Biochemist: The target is a DUF6455 domain-containing protein from Rhodobacterales: MIDPDKLKTHAALFDRMGKAVGLDLEEEAISGSLQFEEIAEAVLRCTRCACLKTCSRYLGTLTQEIDRTPDYCRNSDLLAYLKEERGLAAE

The starting nanobody is: EVQLVESGGGVVQPGGSLRLSCAASGFSISIYDMYWYRQAAGIERELIASIYLLGSIRYVDSVKGRFTISRDNSENTMYLQMNSLRAEDTGLYYCAADVDLPGGGFSKYWGQGTLVTVSS

In silico complex, binder last:
């Protein structure tokens, strides 16, 4: 059974990581580019990460967008798909 | 113990089709994220398709509409149906899985790859 506070913490980290790579995940969800099932999958994936403290500190030190997630981020592939789609939508 | 074995590669003419298989052992494909990658000569291995643990599917734009990822949980096998093949699809195709083993952290497991050649 997954602790609800853990889910909330990792949902916030997922959102912060999206913002760090230049995505507005709320807008991606509203537009239909990011499905509810994918959000659930991403949060569950993040709860399996052993790097919670490292991730939180890293995000807290950022002053500018980054091109890609740190190597330990299990959501790097999903965020890359969303960035590719955003680039196509901008064109 | 975790093993992924690709098959189904071969030589095909442009516009042709191939179906790749990735037979998994040592874990159930139904509860882990799985991927197809490809690698052309002189290029980094490229992620091309994903099927996530709850069933969400993603493709890179270069294969969207031509390739279809699927899995058969009863056979513990993932597939990649490749249609409308082009010369640029030539490369070594790998399946991969993110498997969390007991007592350990995240590990990505790879097959040996299956070669796809699209002759122009």
């Amino acid at each position: 059974m997954i602790d609800p506070d853990k889910l909330k913490t990792h949902a916030a980290l997922f959102d912060r990581m999206g913002k760090a790579v230049g995505l507005d995940l709320e807008e991606e969800a509203i537009s239909g580019s990011l499905q509810f099932e994918e959000i659930a999958e991403a949060v569950l994936r993040c709860t399996r990460c052993a790097c919670l403290k490292t991730c939180s500190r890293y995000l807290g030190t950022l002053t500018q967008e980054i091109d890609r997630t740190p190597d330990y981020c299990r959501n790097s592939d999903l965020l890359a798909y969303l960035k590719e789609e955003r680039g196509l939508a901008a064109e | 113990e975790v093993q992924l074995v690709e098959s189904g590669g071969g030589v095909v003419q442009p516009g042709g089709s191939l179906r790749l298989s990735c037979a998994a052992s040592g874990f159930s494909i139904s509860i882990y994220d799985m991927y197809w990658y490809r690698q052309a000569a002189g290029i980094e291995r490229e992620l091309i398709a994903s099927i996530y643990l709850l069933g969400s599917i993603r493709y890179v734009d270069s294969v969207k509409g031509r390739f279809t990822i699927s899995r058969d949980n009863s056979e513990n096998t993932m597939y990649l149906q490749m249609n409308s093949l082009r010369a640029e699809d030539t490369g070594l195709y790998y399946c991969a899985a993110d498997v969390d083993l007991p007592g350990g952290g995240f590990s990505k497991y790879w097959g040996q790859g299956t070669l796809v050649t699209v002759s122009s």

Where do they meet?

Structural biologist: On a mostly helical target surface, where acidic E38, E41, D77 and E85 and basic R45, R48 and R74 accompany aromatic Y81. All structures and binding effects here are computed predictions, not laboratory measurements. Numbering is sequential along each chain, and residues are the nanobody's unless I call them the target's.

Biochemist: I31 in CDR1 grazes target R48, while S56 in CDR2 rests against target E38 and hydrogen-bonds to target E41. Can the I31K, S56Q mutant out-bind the start?

Structural biologist: No, it is predicted to fall short, with no reliable pose. Glutamine may be too long for serine's hydrogen bonds, though either mutation could be responsible.

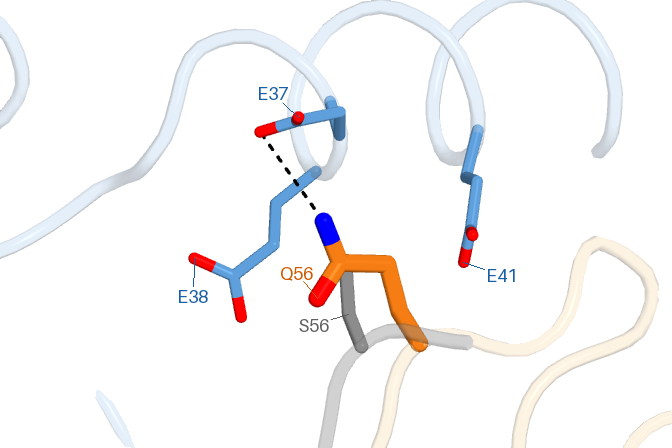
S56Q beside target E37, E38 and E41, with the old side chain gray, the new one orange and target residues blue. The close-ups each come from a single predicted structure, whose polar contacts are dashed; the discussion ignores those that don't recur across predictions.

Biochemist: Y52 leans on target R45, and G105 in CDR3 skims target R74. Predict the consequence of Y52T with G105M.

Structural biologist: Probably weaker engagement. The placement is uncertain, but threonine may miss the broad surface that tyrosine offers arginine.

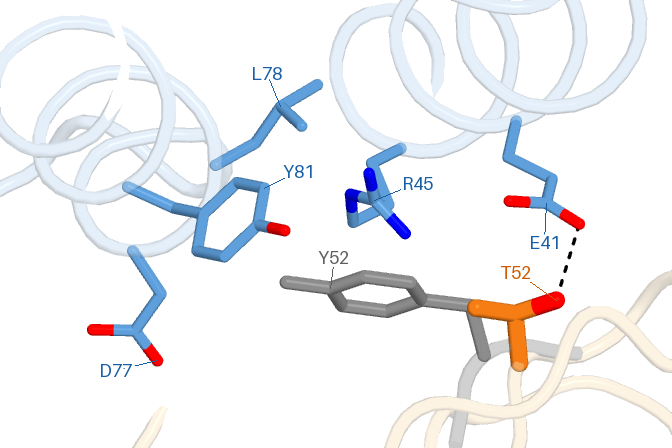
Y52T near target E41, R45 and Y81.

Biochemist: L54 contacts target E41. R58 forms salt bridges with target E38 and E85 and touches target S33 and Y81. How do L54G and R58K affect the favourability of binding?

Structural biologist: It is predicted to go down, and no convincing complex emerges. Glycine may sacrifice packing, and lysine keeps arginine's charge without its branched hydrogen-bonding group.

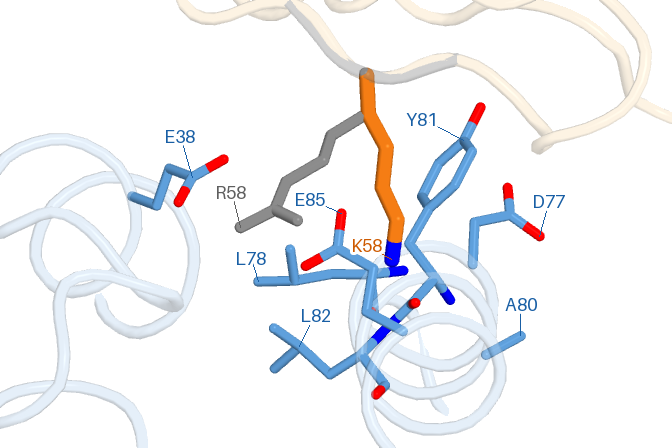
R58K overlaid on the earlier pose, near target E38, Y81 and E85.

Biochemist: D100 pairs with target R48 and R74. Characterise the effect of D100Q together with R58I, at that bridging arginine.

Structural biologist: Unfavourable: modelled binding suffers, without a dependable pose. Removing charged partners for both acidic and basic patches plausibly explains it.

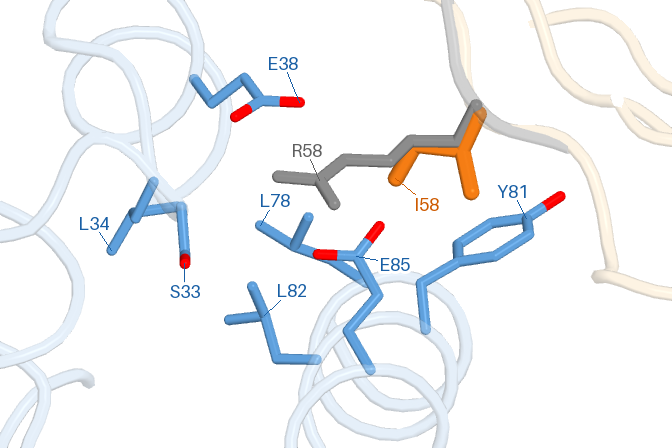
R58I overlaid on the earlier pose, near target S33, E38 and E85.

Biochemist: In CDR3, F106 lies against target R74, and K108 just reaches target D77. Can F106L with K108R out-bind the start?

Structural biologist: Yes, it is predicted to, and becomes the working design. L106 nestles against target R48 and R74, with a backbone hydrogen bond to the latter. R108 forms a salt bridge with target D77, despite the nearby positive charge of target R74. Either mutation could supply the gain.

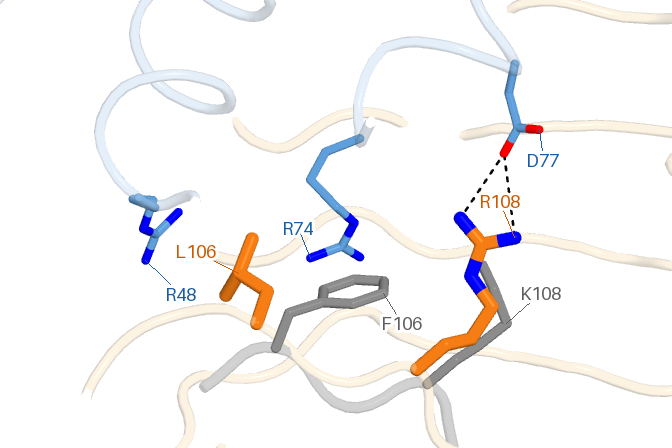
F106L and K108R with target R48, R74 and D77.

Biochemist: Y35 in CDR1 presses on target D77. What does Y35A mean for engagement?

Structural biologist: Probably stronger engagement, so it is carried forward. A35 hardly reaches target D77, but framework Y37 now hydrogen-bonds to that aspartate, and E44 pairs with target R68. Removing the ring may let the framework settle closer.

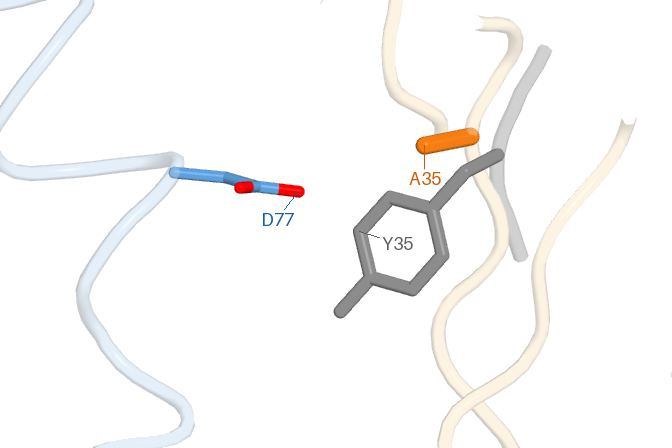
Y35A beside target D77.

Biochemist: Y52 now touches target E41, R45 and the L78 backbone, while G105 brushes target R48 and A50. How does favourability respond to Y52L with G105I?

Structural biologist: It drops sharply in the prediction, leaving no trustworthy pose. The site may need the tyrosine, glycine's small size and flexibility, or both.

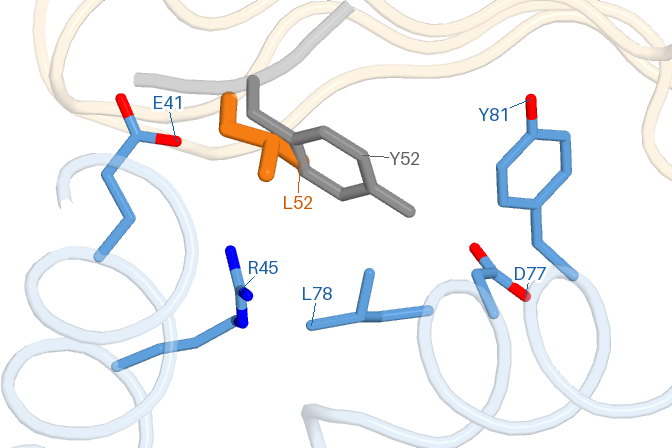
Y52L near target E41, R45 and L78.

Biochemist: L106 fits against target R45, R48 and R74, and R108 pairs with target D77. Characterise L106Y with R108K.

Structural biologist: Unfavourable: predicted binding suffers. K108 preserves the salt bridge, but Y106 retains only target R74, and D98 loses its bridge to that arginine. The ring seems to fit less well than leucine.

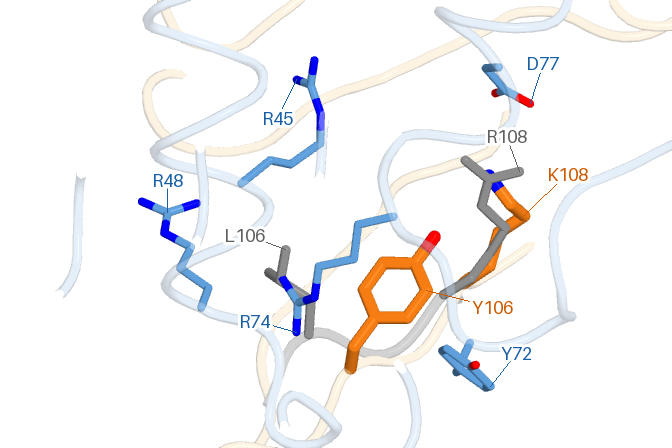
L106Y and R108K with target R45, R48, R74 and D77.

Biochemist: L53 in CDR2 lightly touches target E41 and R48, and R58 still bridges target E38 and E85. Can L53N with R58S out-bind the working design?

Structural biologist: No, it is predicted to fall far short, with no clear placement. Serine presumably cannot replace arginine's reach or charge, although L53N may contribute.

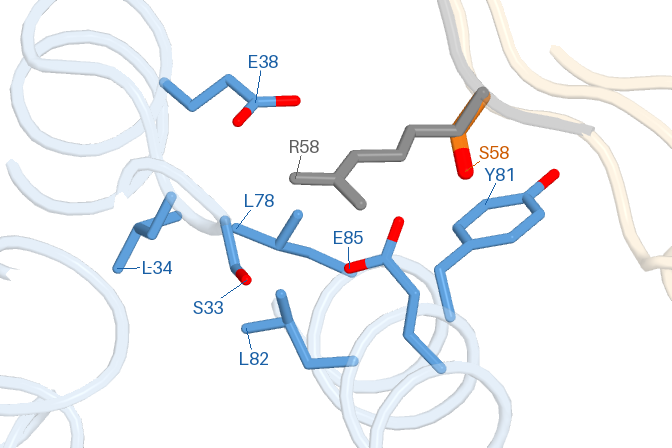
R58S overlaid on the earlier pose, near target E38, Y81 and E85.

Biochemist: I31 and L53 both skim target R48, and L53 also target E41. Predict the consequence of I31R with L53R.

Structural biologist: Probably stronger engagement, and both join the working design. R53 forms a salt bridge with target E41, while R31 finds no steady partner. That suggests the new charge pair helps, but no mutant isolates it.

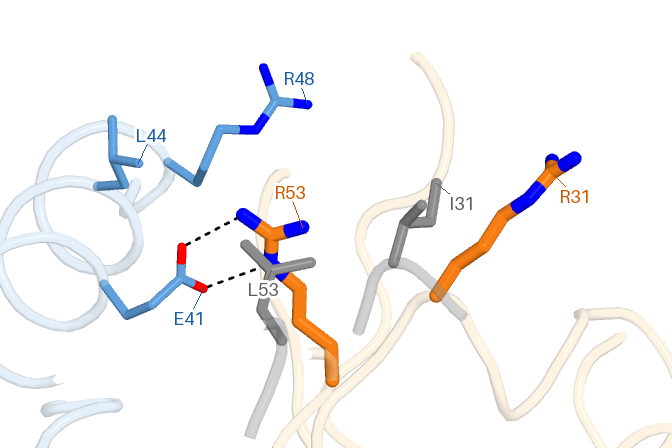
L53R and I31R with target E41, L44 and R48.

Biochemist: G105 grazes target R48, and L106 contacts target R45, R48 and R74. How do G105Y and L106Y affect favourability?

Structural biologist: Computed favourability goes down steeply. Y105 reaches target A50, but Y106 touches only target R74, losing the backbone hydrogen bond with target R48. D98's salt bridge also disappears. Adjacent rings may displace the loop.

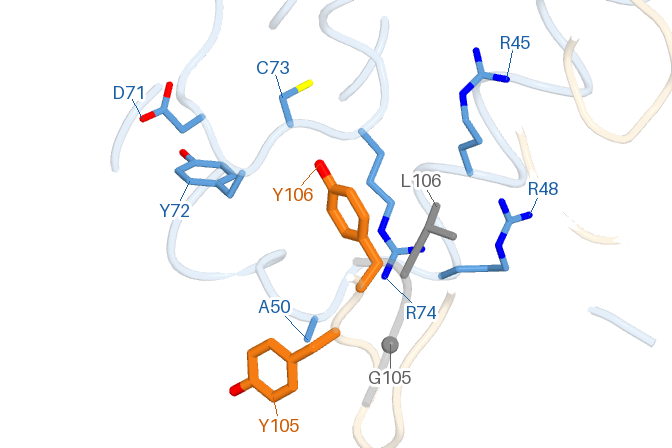
L106Y and G105Y with target R45, R48, A50 and R74.

Biochemist: D33 in CDR1 pairs with target R45, and S50 in CDR2 sits against target Y81, hydrogen-bonding to it. Characterise D33S with S50V.

Structural biologist: Strongly unfavourable: expected binding suffers badly, and the pose is unresolved. Losing either aspartate's charge or the hydroxyl at position 50 could explain it.

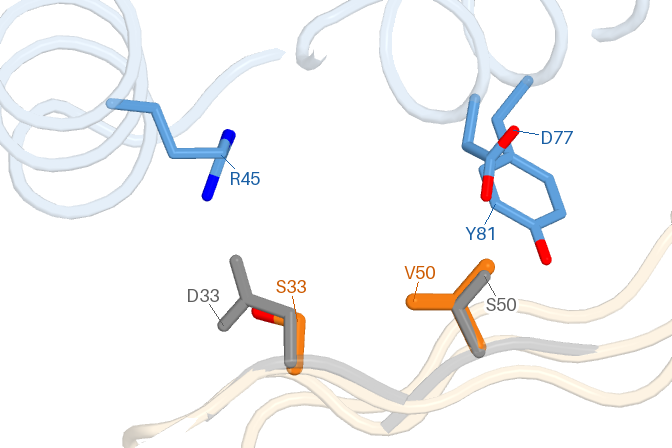
S50V and D33S overlaid on the earlier pose, near target R45, D77 and Y81.

Biochemist: Y59 in CDR2 brushes target Y81 and E84, while R108 bridges to target D77. Can Y59L with R108Q beat the working design?

Structural biologist: No, predicted binding is far weaker, with no credible arrangement. Glutamine cannot keep the salt bridge, and Y59 might support CDR2's shape, which its slight target contacts would not reveal.

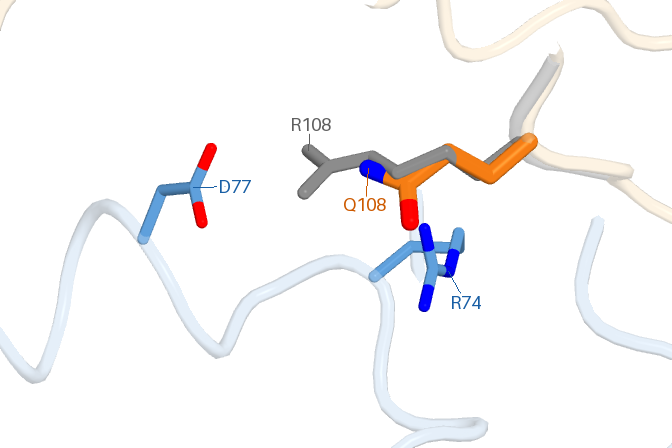
R108Q overlaid on the earlier pose, near target R74 and D77.

Biochemist: D100 pairs with target R48, one of the arginines around L106. What follows from D100E with L106W?

Structural biologist: Probably weaker engagement. E100 bridges target R48 and R74, but D98 loses its bridge to the latter. W106 lies against target Y72 and R74, giving up target R45 and R48. Again, a ring may fit poorly here.

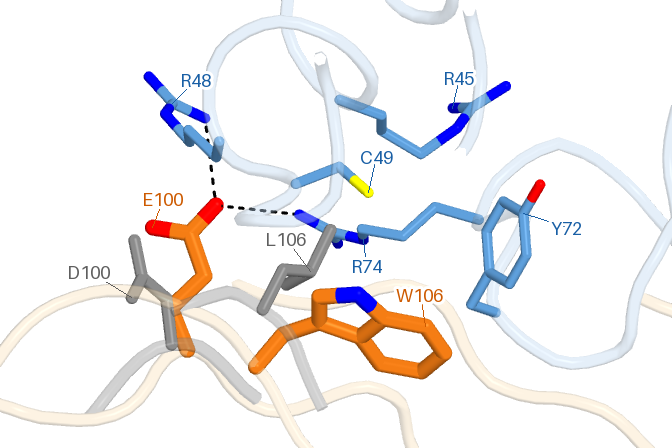
L106W and D100E with target R45, R48, Y72 and R74.

Biochemist: R58 holds target E38 and E85 and lies along target L78 and Y81, while D100 holds target R48. How do R58L and D100T affect favourability?

Structural biologist: It is predicted to fall greatly, without a reliable pose. Leucine could offer packing, but neither replacement can form salt bridges, which is the likely cost.

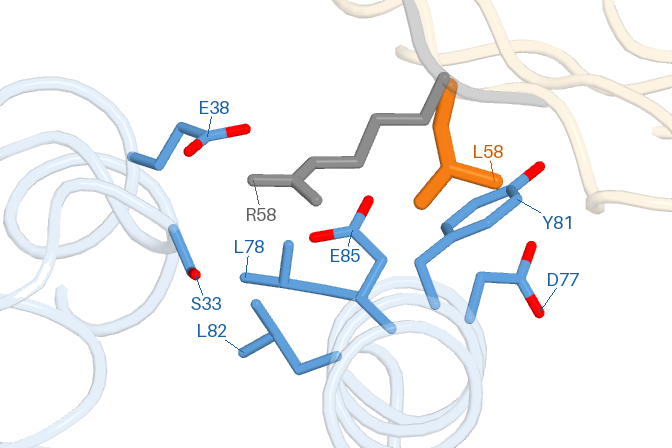
R58L overlaid on the earlier pose, near target E38, L78, Y81 and E85.

Biochemist: S50 hydrogen-bonds to target Y81. Characterise S50V alone.

Structural biologist: Strongly unfavourable: modelled binding suffers greatly, and the placement becomes uncertain. This mutation suffices by itself, probably because branched valine lacks the hydroxyl and crowds the tyrosine.

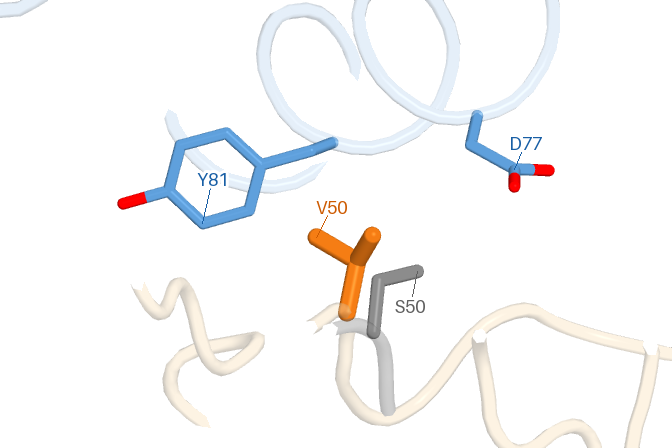
S50V beside target D77 and Y81.

Biochemist: Which design comes out best?

Structural biologist: The one carrying I31R, Y35A, L53R, F106L and K108R: EVQLVESGGGVVQPGGSLRLSCAASGFSISRYDMAWYRQAAGIERELIASIYRLGSIRYVDSVKGRFTISRDNSENTMYLQMNSLRAEDTGLYYCAADVDLPGGGLSRYWGQGTLVTVSS

It is predicted to bind far better than the start, with moderate confidence in its interface.

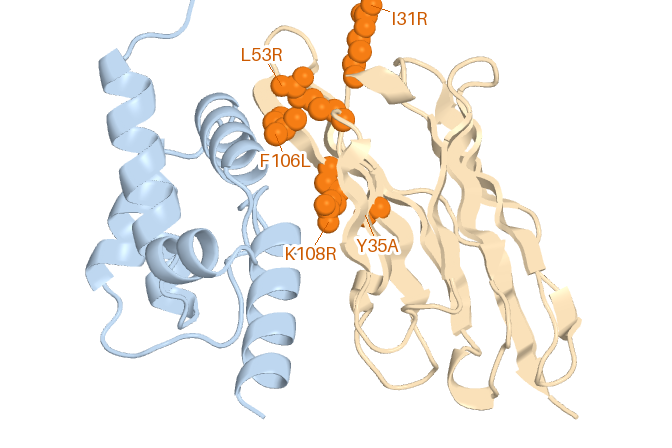
The whole final complex, with the target pale blue, the binder pale orange and side chains differing from the start as orange spheres.

Biochemist: What does this target want from a binder?

Structural biologist: The predictions favour matched charges around closely fitted side chains. Positive R53 meets target E41, R58 meets target E38 and E85, and R108 meets target D77. Negative D33, E44, D98 and D100 meet target R45, R68, R74 and R48, respectively. Aromatic Y52 and aliphatic L106 lie against the target's arginines, while L47, V60 and small, polar S50 surround target Y81.

The clearest lessons, from single mutations, are to prefer serine over valine at 50 and alanine over tyrosine at 35. Paired mutations suggest, less firmly, avoiding rings at 106, bulk at 105, neutral residues at 33, 100 and 108, and replacements for Y52 or R58, even lysine for that arginine.